# Side chains at an interface: a minibinder for a helix-turn-helix protein

The target is a helix-turn-helix DNA binding domain protein, and the starting design is a minibinder of 91 residues.

Target sequence: MLRDLIQHAGGLGAGVHFAPIHDEPDLLGYFLPNRRIIVVKLGLTSAQSRWVLAHECGHAFYHHRCSGMSANDAAERQANAYAARLLIDPREYARLEAINPDQHWLADEFGISVDGIFAYEAYCLTRLRGVTYTDARMGINQWAHRSVPA

Starting binder sequence: SSSRRSIRIYIDNASELSREELADFFREVLSNAPAGTEITFVFVDVFFSDDEVDEFVALLRGVLAAEPDRFRVTGIRRDDGEVQITIRVIR

Predicted complex (target, then binder):
């Protein structure tokens, strides 16, 4: 629920503002580190709002200071990993992915932007290889959930 | 007390939004809110007229009226450049 994410941000010491964003049409949210304000573009779908807010909570959690960066930026990767861990229960992911591994279908089931599934698979899972094992792996692509903090 | 849940939500430049967009946002925030929750909507716009404030209050009251026994407006405050509307979830 969006309300729970607003509360989570409050627990991080960050205020949440919903506002129009006119200057950059592709900008859906940002974090102001000095004031610790998260801004989410008003008018997004519920799935977009949840993903954007969770991502900005990542910047608040890590106290990132400058983060208007590409997806290759380490701070952006940390924020994406944080958001994916916050929004995606590993047990539900394993159950749903075993039914259908389609990333868009998974995103719909979790009620988040598909970027959330991309981030979860990129940063919260690792592909198993070179290991003889029983059935202790997730999903058709043989993933293992990382136990390392984001 | 430790069981009380209080949430503050800032809405900047709300006058730029359609009434339906804003009403939909209120419905999403209020959806399935448990009893005892306190929600404060903070409208941040230094150019609000008294008429615009009345329109925002009326819009929110209209959304709450869909569930007339569930919500109670417990406060409306105007501070320089802000309007705060506090709602308690009764049921």
């Amino acid at each position: 629920m969006l309300r729970d994410l607003i509360q989570h941000a409050g627990g991080l010491g960050a205020g949440v503002h919903f506002a129009p964003i006119h200057d950059e049409p592709d900008l859906l949210g940002y974090f102001l580190p000095n004031r610790r304000i998260i801004v989410v573009k008003l008018g997004l779908t519920s799935a977009q709002s949840r993903w954007v807010l969770a991502h900005e909570c990542g910047h608040a959690f890590y106290h990132h200071r400058c983060s208007g960066m590409s997806a290759n930026d380490a701070a952006e990767r940390q924020a994406n990993a944080y958001a994916a861990r916050l929004l995606i229960d590993p047990r539900e992911y394993a159950r749903l992915e075993a039914i259908n591994p389609d990333q868009h279908w998974l995103a719909d089931e979790f009620g988040i932007s598909v970027d959330g599934i991309f981030a979860y698979e990129a940063y919260c899972l690792t592909r198993l290889r070179g290991v003889t094992y029983t059935d202790a792996r997730m999903g058709i692509n043989q993933w293992a959930h990382r136990s390392v903090p984001a | 007390s430790s069981s009380r849940r209080s949430i503050r939500i800032y809405i900047d430049n709300a006058s730029e939004l359609s009434r339906e967009e804003l009403a939909d946002f209120f419905r999403e925030v209020l959806s399935n809110a448990p009893a005892g929750t306190e929600i404060t909507f903070v409208f941040v716009d230094v150019f609000f007229s008294d008429d615009e404030v009345d329109e925002f209050v009326a819009l929110l009251r209209g959304v709450l009226a869909a569930e007339p026994d569930r919500f109670r407006v417990t406060g409306i405050r105007r501070d320089d450049g802000e309007v705060q509307i506090t709602i308690r979830v009764i049921r």

The site spans the target's N-terminal helix (Leu2, Arg3, Ile6, Gln7), a strand from Val16 to Ala19, the loop holding Pro20 and His22, and a patch running from Leu42 to Ser46. The binder pairs its first strand with the target's strand, while its first helix and adjoining loops cover the rest.

All structures and outcomes here are computer predictions, not measurements. Each round applies its changes to the running best and is compared with it, beginning from the starting design.

## Round 1: N13Y

Q: What does N13Y do in the loop after the binder's first strand?

A: Predicted affinity is about the same. Binder Asn13 rests against target Pro20, and so does tyrosine. Aromatic rings can stack well on proline, but this one finds no additional partner. The starting design remains the running best.

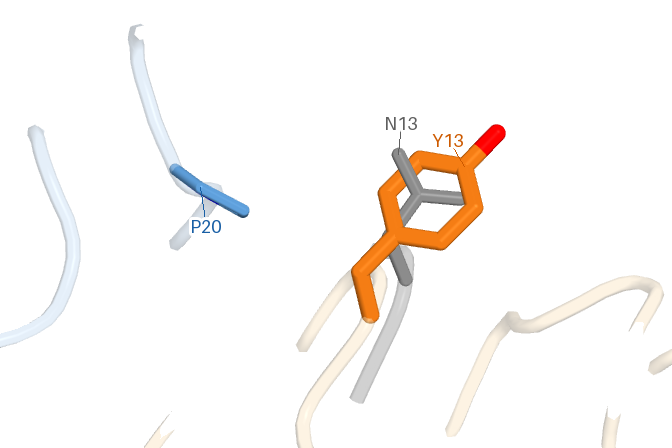
N13Y beside target Pro20, with the old side chain in gray, the new one in orange and target residues in blue, as in every close-up. The close-ups each come from a single predicted structure, whose polar contacts are dashed; the text counts only contacts that most of the models share.

## Round 2: F25M

Q: How does the design respond to F25M in the binder's first helix?

A: Predicted affinity is much lower, and the change is dropped. Binder Phe25 lies against target Phe18, whereas the methionine variant cannot be placed reliably on the target. Methionine is also hydrophobic, so its slimmer, more flexible shape may be the difficulty.

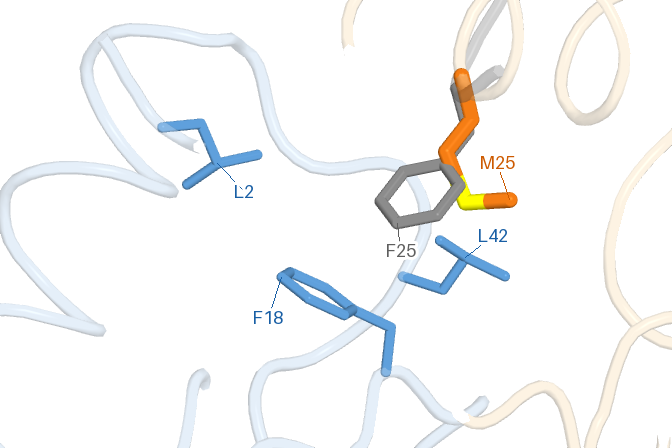
F25M laid onto the earlier design's pose, with target Leu2, Phe18 and Leu42.

## Round 3: I7N/D12I

Q: What follows from I7N/D12I, both in the binder's first strand?

A: The pair gives far lower predicted affinity and is discarded. Binder Ile7 touches target Arg3, Ile6 and Gln7, while binder Asp12 hydrogen-bonds to target His17 and pairs its backbone with target Phe18. The variant has no dependable pose. Putting an amide against a partly nonpolar surface and removing a hydrogen-bonding side chain could both hurt, and this round cannot separate them.

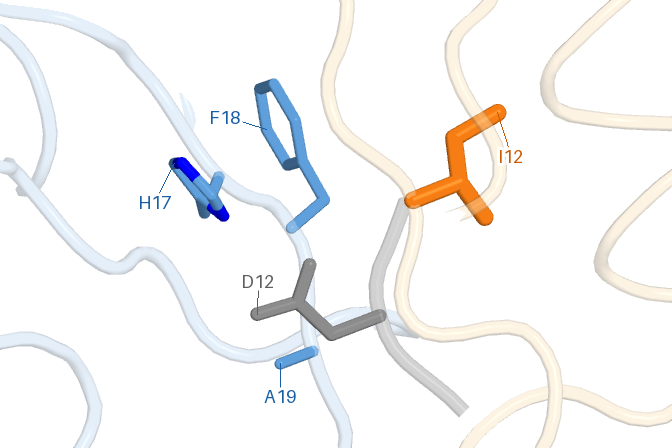
D12I laid onto the earlier design's pose, with target His17, Phe18 and Ala19.

## Round 4: I9V

Q: What happens when I9V trims a carbon from a side chain on the same strand?

A: Predicted affinity is higher. Binder Val9 meets target Ile6 and Phe18, just as isoleucine does, so the contacts do not explain the gain. Valine keeps the beta branching that suits strands and may simply fit more easily. I9V enters the running best.

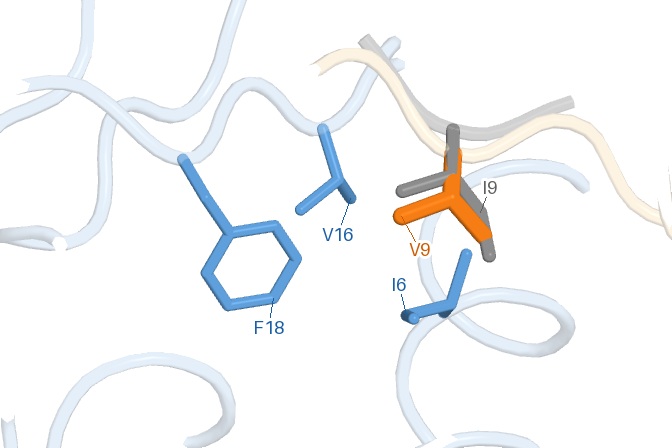
I9V with target Ile6, Val16 and Phe18.

## Round 5: I7L/E21D

Q: How does I7L/E21D, one change in the binder's strand and one in its helix, compare?

A: It comes out with higher predicted affinity. In the running best, binder Ile7 touches target Arg3 and Gln7; leucine also reaches target Ile6. Binder Glu21 has no consistent partner, but the shorter aspartate sits against target Gly43. Binder Leu17 also picks up target Pro20, while binder Tyr10 loses its backbone hydrogen bond to target Val16. Closer packing may account for the gain, though neither change can be credited alone. Both are carried forward.

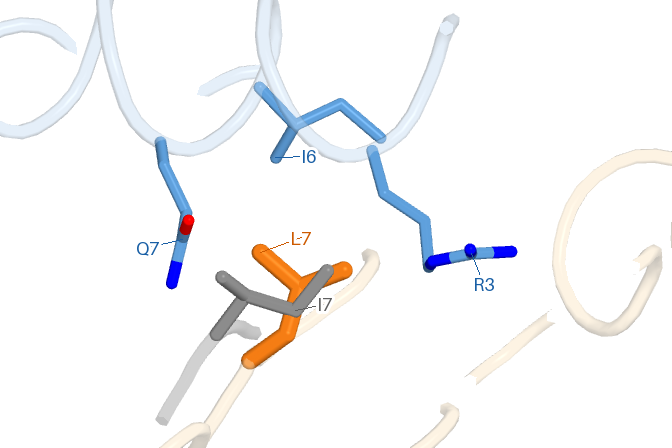
I7L with target Arg3, Ile6 and Gln7.

## Round 6: Y10K

Q: What is the effect of Y10K, where the two strands pair?

A: Predicted affinity falls much lower, so tyrosine stays. Binder Tyr10 lies against target Val16 and His17 and makes a backbone hydrogen bond with target Phe18. With lysine, no convincing arrangement of the complex emerges. A flexible, charged chain is probably a poor substitute for a flat ring here.

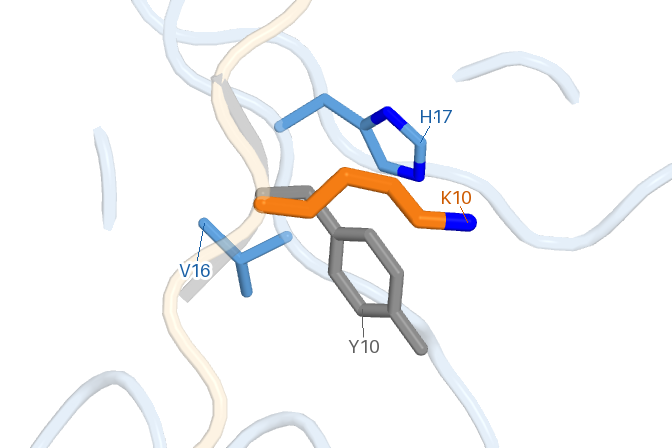
Y10K laid onto the earlier design's pose, with target Val16 and His17.

## Round 7: Y10W/L30W

Q: What comes of Y10W/L30W, which adds tryptophan to both the binder's strand and its helix?

A: The result is far lower predicted affinity, and neither change is kept. Binder Trp10 still touches target His17 and bonds through its backbone to target Val16 and Phe18, but loses the packing against Val16. Binder residue 30 only grazes target Arg3, before and after.

Binder Glu28 gains a salt bridge to target Arg50, yet packing disappears between binder Asp12, Leu17 and Asp21 and target His17, Pro20 and Gly43, respectively. The added bulk may alter how the binder sits.

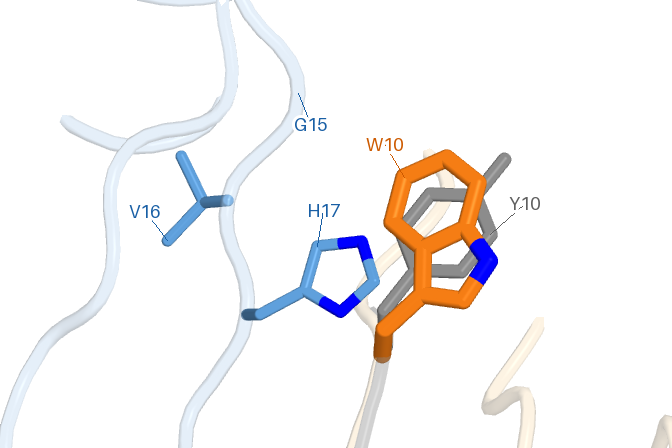
Y10W with target Gly15, Val16 and His17.

## Round 8: Y10W

Q: And what does Y10W do alone?

A: Predicted affinity is lower, though less severely than with the pair, which suggests that L30W adds a cost of its own. Binder Trp10 again trades packing against target Val16 for a backbone bond to it. Binder Leu7, Asp12 and Leu17 lose their packing against target Gln7, His17 and Pro20, respectively. An aromatic ring alone is apparently not enough, and its size may matter too. Tyrosine stays.

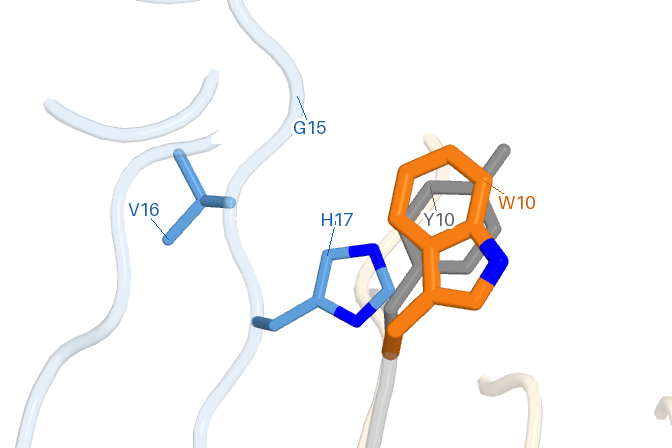
Y10W as a single change, with target Gly15, Val16 and His17.

## Round 9: F25L/E28K

Q: How does the binder's helix take F25L/E28K?

A: Predicted affinity is essentially unchanged. Binder Leu25 keeps phenylalanine's contacts with target Phe18 and Leu42. Binder Lys28 still touches target Ser46, but gives up glutamate's hydrogen bond to it and the contact with target Leu2, bonding instead to the backbone of target Leu44. Binder Asp21 and Leu22 gain contact with target Leu42, and binder Tyr10 regains its backbone bond to target Val16.

In this pairing, position 25 manages without a ring and position 28 without an acid, although opposing effects could be cancelling. The running best stands.

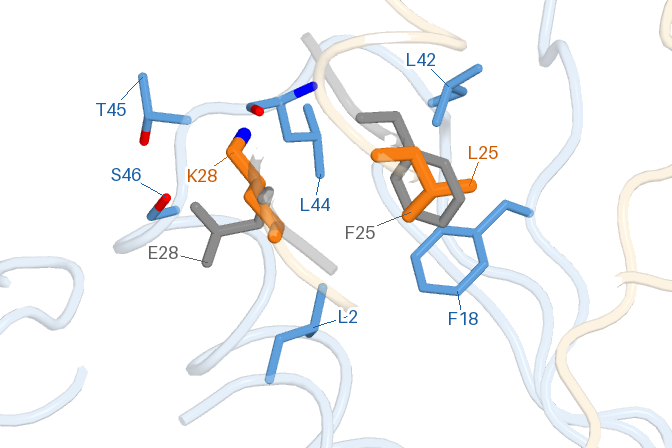
F25L/E28K with target Leu2, Phe18, Leu42, Leu44, Thr45 and Ser46.

## Round 10: L22K

Q: What does L22K do in the same helix?

A: It leaves predicted affinity much lower and is set aside. Binder Leu22 only brushes target Leu42, yet the lysine variant has no trustworthy pose. So light a contact hardly explains the loss. Leucine may support the binder's own core, where a charge would be costly.

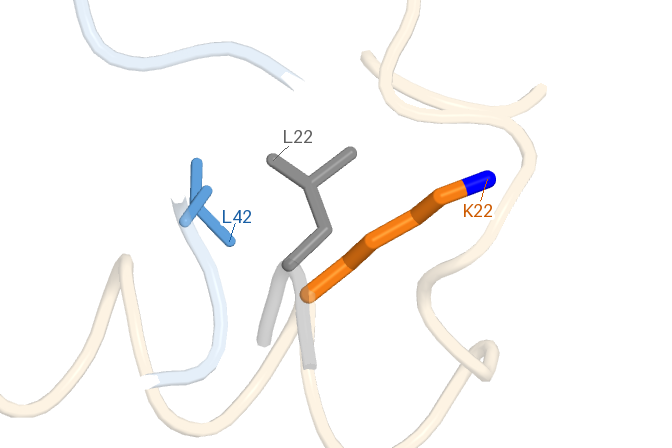
L22K laid onto the earlier design's pose, with target Leu42.

## Round 11: L7H

Q: What happens with L7H, opposite the target's N-terminal helix?

A: Predicted affinity is far lower. Binder Leu7 touches target Arg3, Ile6 and Gln7, but histidine keeps only Arg3. The binder shifts, and its Tyr10 loses contact with target Val16. A polar ring probably matches target Ile6 less well than an aliphatic chain does, so leucine is retained.

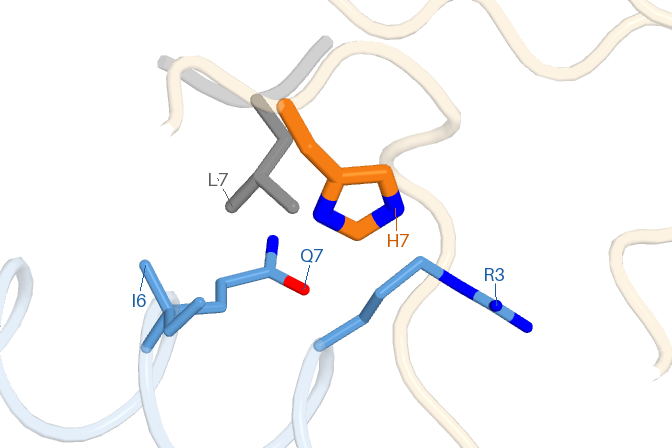
L7H with target Arg3, Ile6 and Gln7.

## Round 12: Y10V/V29W

Q: How does Y10V/V29W fare, shrinking one binder side chain and enlarging another?

A: Much lower predicted affinity follows, and the pair is dropped. Binder Val10 keeps target His17 and the backbone bond to target Phe18, but no longer reaches target Val16. Binder Trp29 touches target Leu2, Ile6 and Phe18, while valine's backbone bond to target Arg3 is gone. Binder Leu7, Asp12 and Asp21 also lose packing contacts. Either change could be responsible, and the new hydrophobic contacts do not offset the cost.

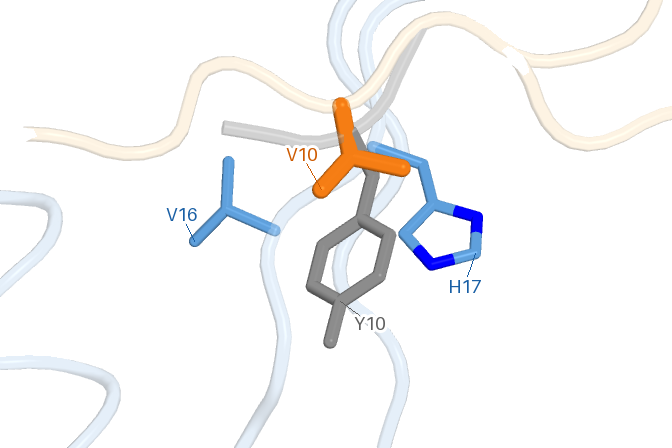
Y10V with target Val16 and His17.

## Round 13: D12N

Q: What does D12N do by turning an acid into an amide on the binder's strand?

A: Despite the similar shape, predicted affinity is much lower. Binder Asn12 keeps the hydrogen bond to target His17, the backbone bond to target Phe18 and the contact with target Ala19, but no longer packs closely against His17. Binder Leu17 and Asp21 lose target Pro20 and Gly43, while binder Tyr10 regains its backbone bond to target Val16. A carboxylate may partner histidine better than a neutral amide does. Aspartate stays.

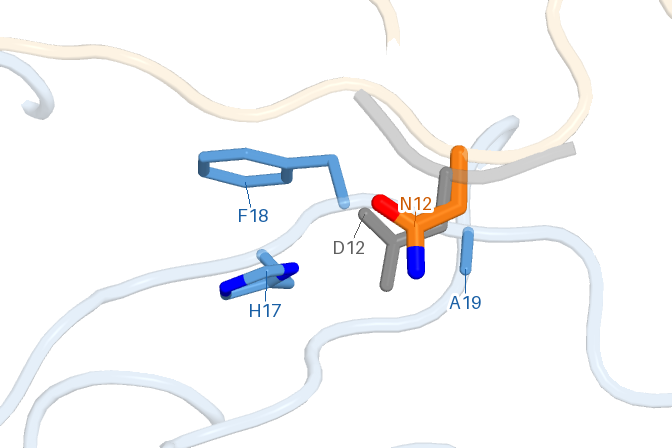
D12N with target His17, Phe18 and Ala19.

## Round 14: E16P

Q: What is the result of E16P in the loop before the binder's helix?

A: Predicted affinity drops far lower, and glutamate is kept. Binder Glu16 rests on target Pro20 and hydrogen-bonds to target His22; proline holds no lasting contact. Binder Leu17, Asp21 and Phe25 also lose target Pro20, Gly43 and Leu42, respectively. Proline removes the carboxylate and restricts the backbone, which may disturb the loop and the helix after it.

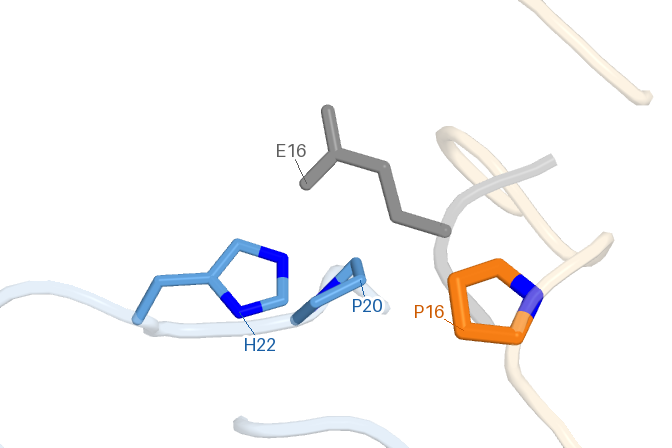
E16P with target Pro20 and His22.

## Round 15: E28M

Q: How does E28M in the binder's helix compare?

A: The variant has higher predicted affinity. Binder Glu28 touches target Leu2 and Ser46 and hydrogen-bonds to the serine. Methionine gives up that bond, keeps both neighbours and adds target Thr45. An uncharged chain may suit this partly nonpolar patch by avoiding the cost of shielding a charge from water.

Binder Leu7 loses target Gln7 and binder Tyr10 loses target Val16, so those contacts seem dispensable and are unlikely to explain earlier losses by themselves. E28M joins the running best.

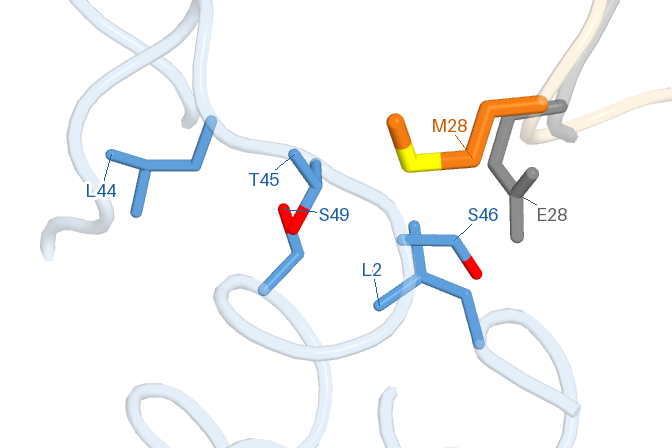
E28M with target Leu2, Leu44, Thr45, Ser46 and Ser49.

## Round 16: I11Y

Q: What does I11Y do in the binder's first strand?

A: Predicted affinity is much lower, so isoleucine remains. Binder Ile11 makes only glancing contact with target Phe18 and Leu42, and the tyrosine variant yields no reliable pose. A larger ring with a hydroxyl may crowd the space between the binder's strand, its helix and the target.

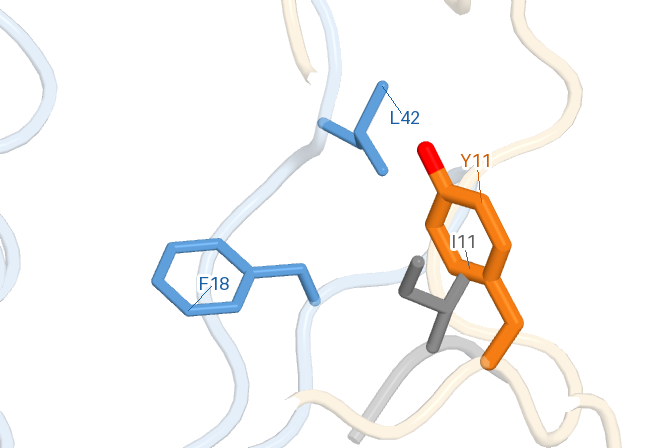
I11Y laid onto the earlier design's pose, with target Phe18 and Leu42.

## The final design

The overall best is the design from round 15, carrying I7L/I9V/E21D/E28M. Its predicted affinity is much higher than the starting design's, and its interface is modelled with confidence.

Final binder sequence: SSSRRSLRVYIDNASELSREDLADFFRMVLSNAPAGTEITFVFVDVFFSDDEVDEFVALLRGVLAAEPDRFRVTGIRRDDGEVQITIRVIR

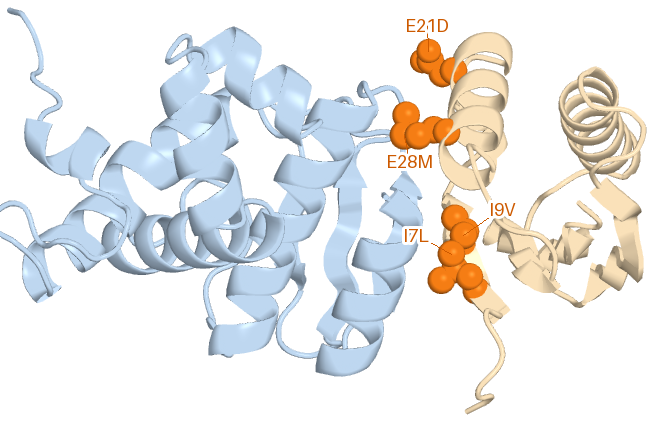
The whole final complex, with the target in pale blue, the binder in pale orange and side chains that differ from the start as orange spheres.

## What this target wants from a binder

The predictions favor a strand that pairs with the target's backbone at Phe18 through binder positions 10 and 12. Tyrosine is preferred at 10 and aspartate at 12, both beside target His17. Binder Glu16 supplies a hydrogen bond to target His22, while position 13 accepts asparagine or tyrosine.

The favored nonpolar side chains are moderate in size: binder Leu7 against target Arg3 and Ile6, Val9 against target Phe18, Leu17 against target Pro20 and Leu42, and Met28 against target Leu2, Thr45 and Ser46. Binder position 25, facing target Phe18 and Leu42, takes phenylalanine, or leucine when paired with E28K. Binder Asp21 meets target Gly43, although its own contribution is not isolated.

At the edge, the final model has backbone hydrogen bonds from binder Val29, Ser31 and Asn32 to target Arg3, and a salt bridge from binder Arg5 to target Asp4.

The predictions disfavor histidine at binder position 7, lysine or tryptophan at 10, asparagine at 12, proline at 16 and methionine at 25. They also favor keeping binder Ile11 and Leu22 over tyrosine and lysine, respectively, even though both touch the target only lightly.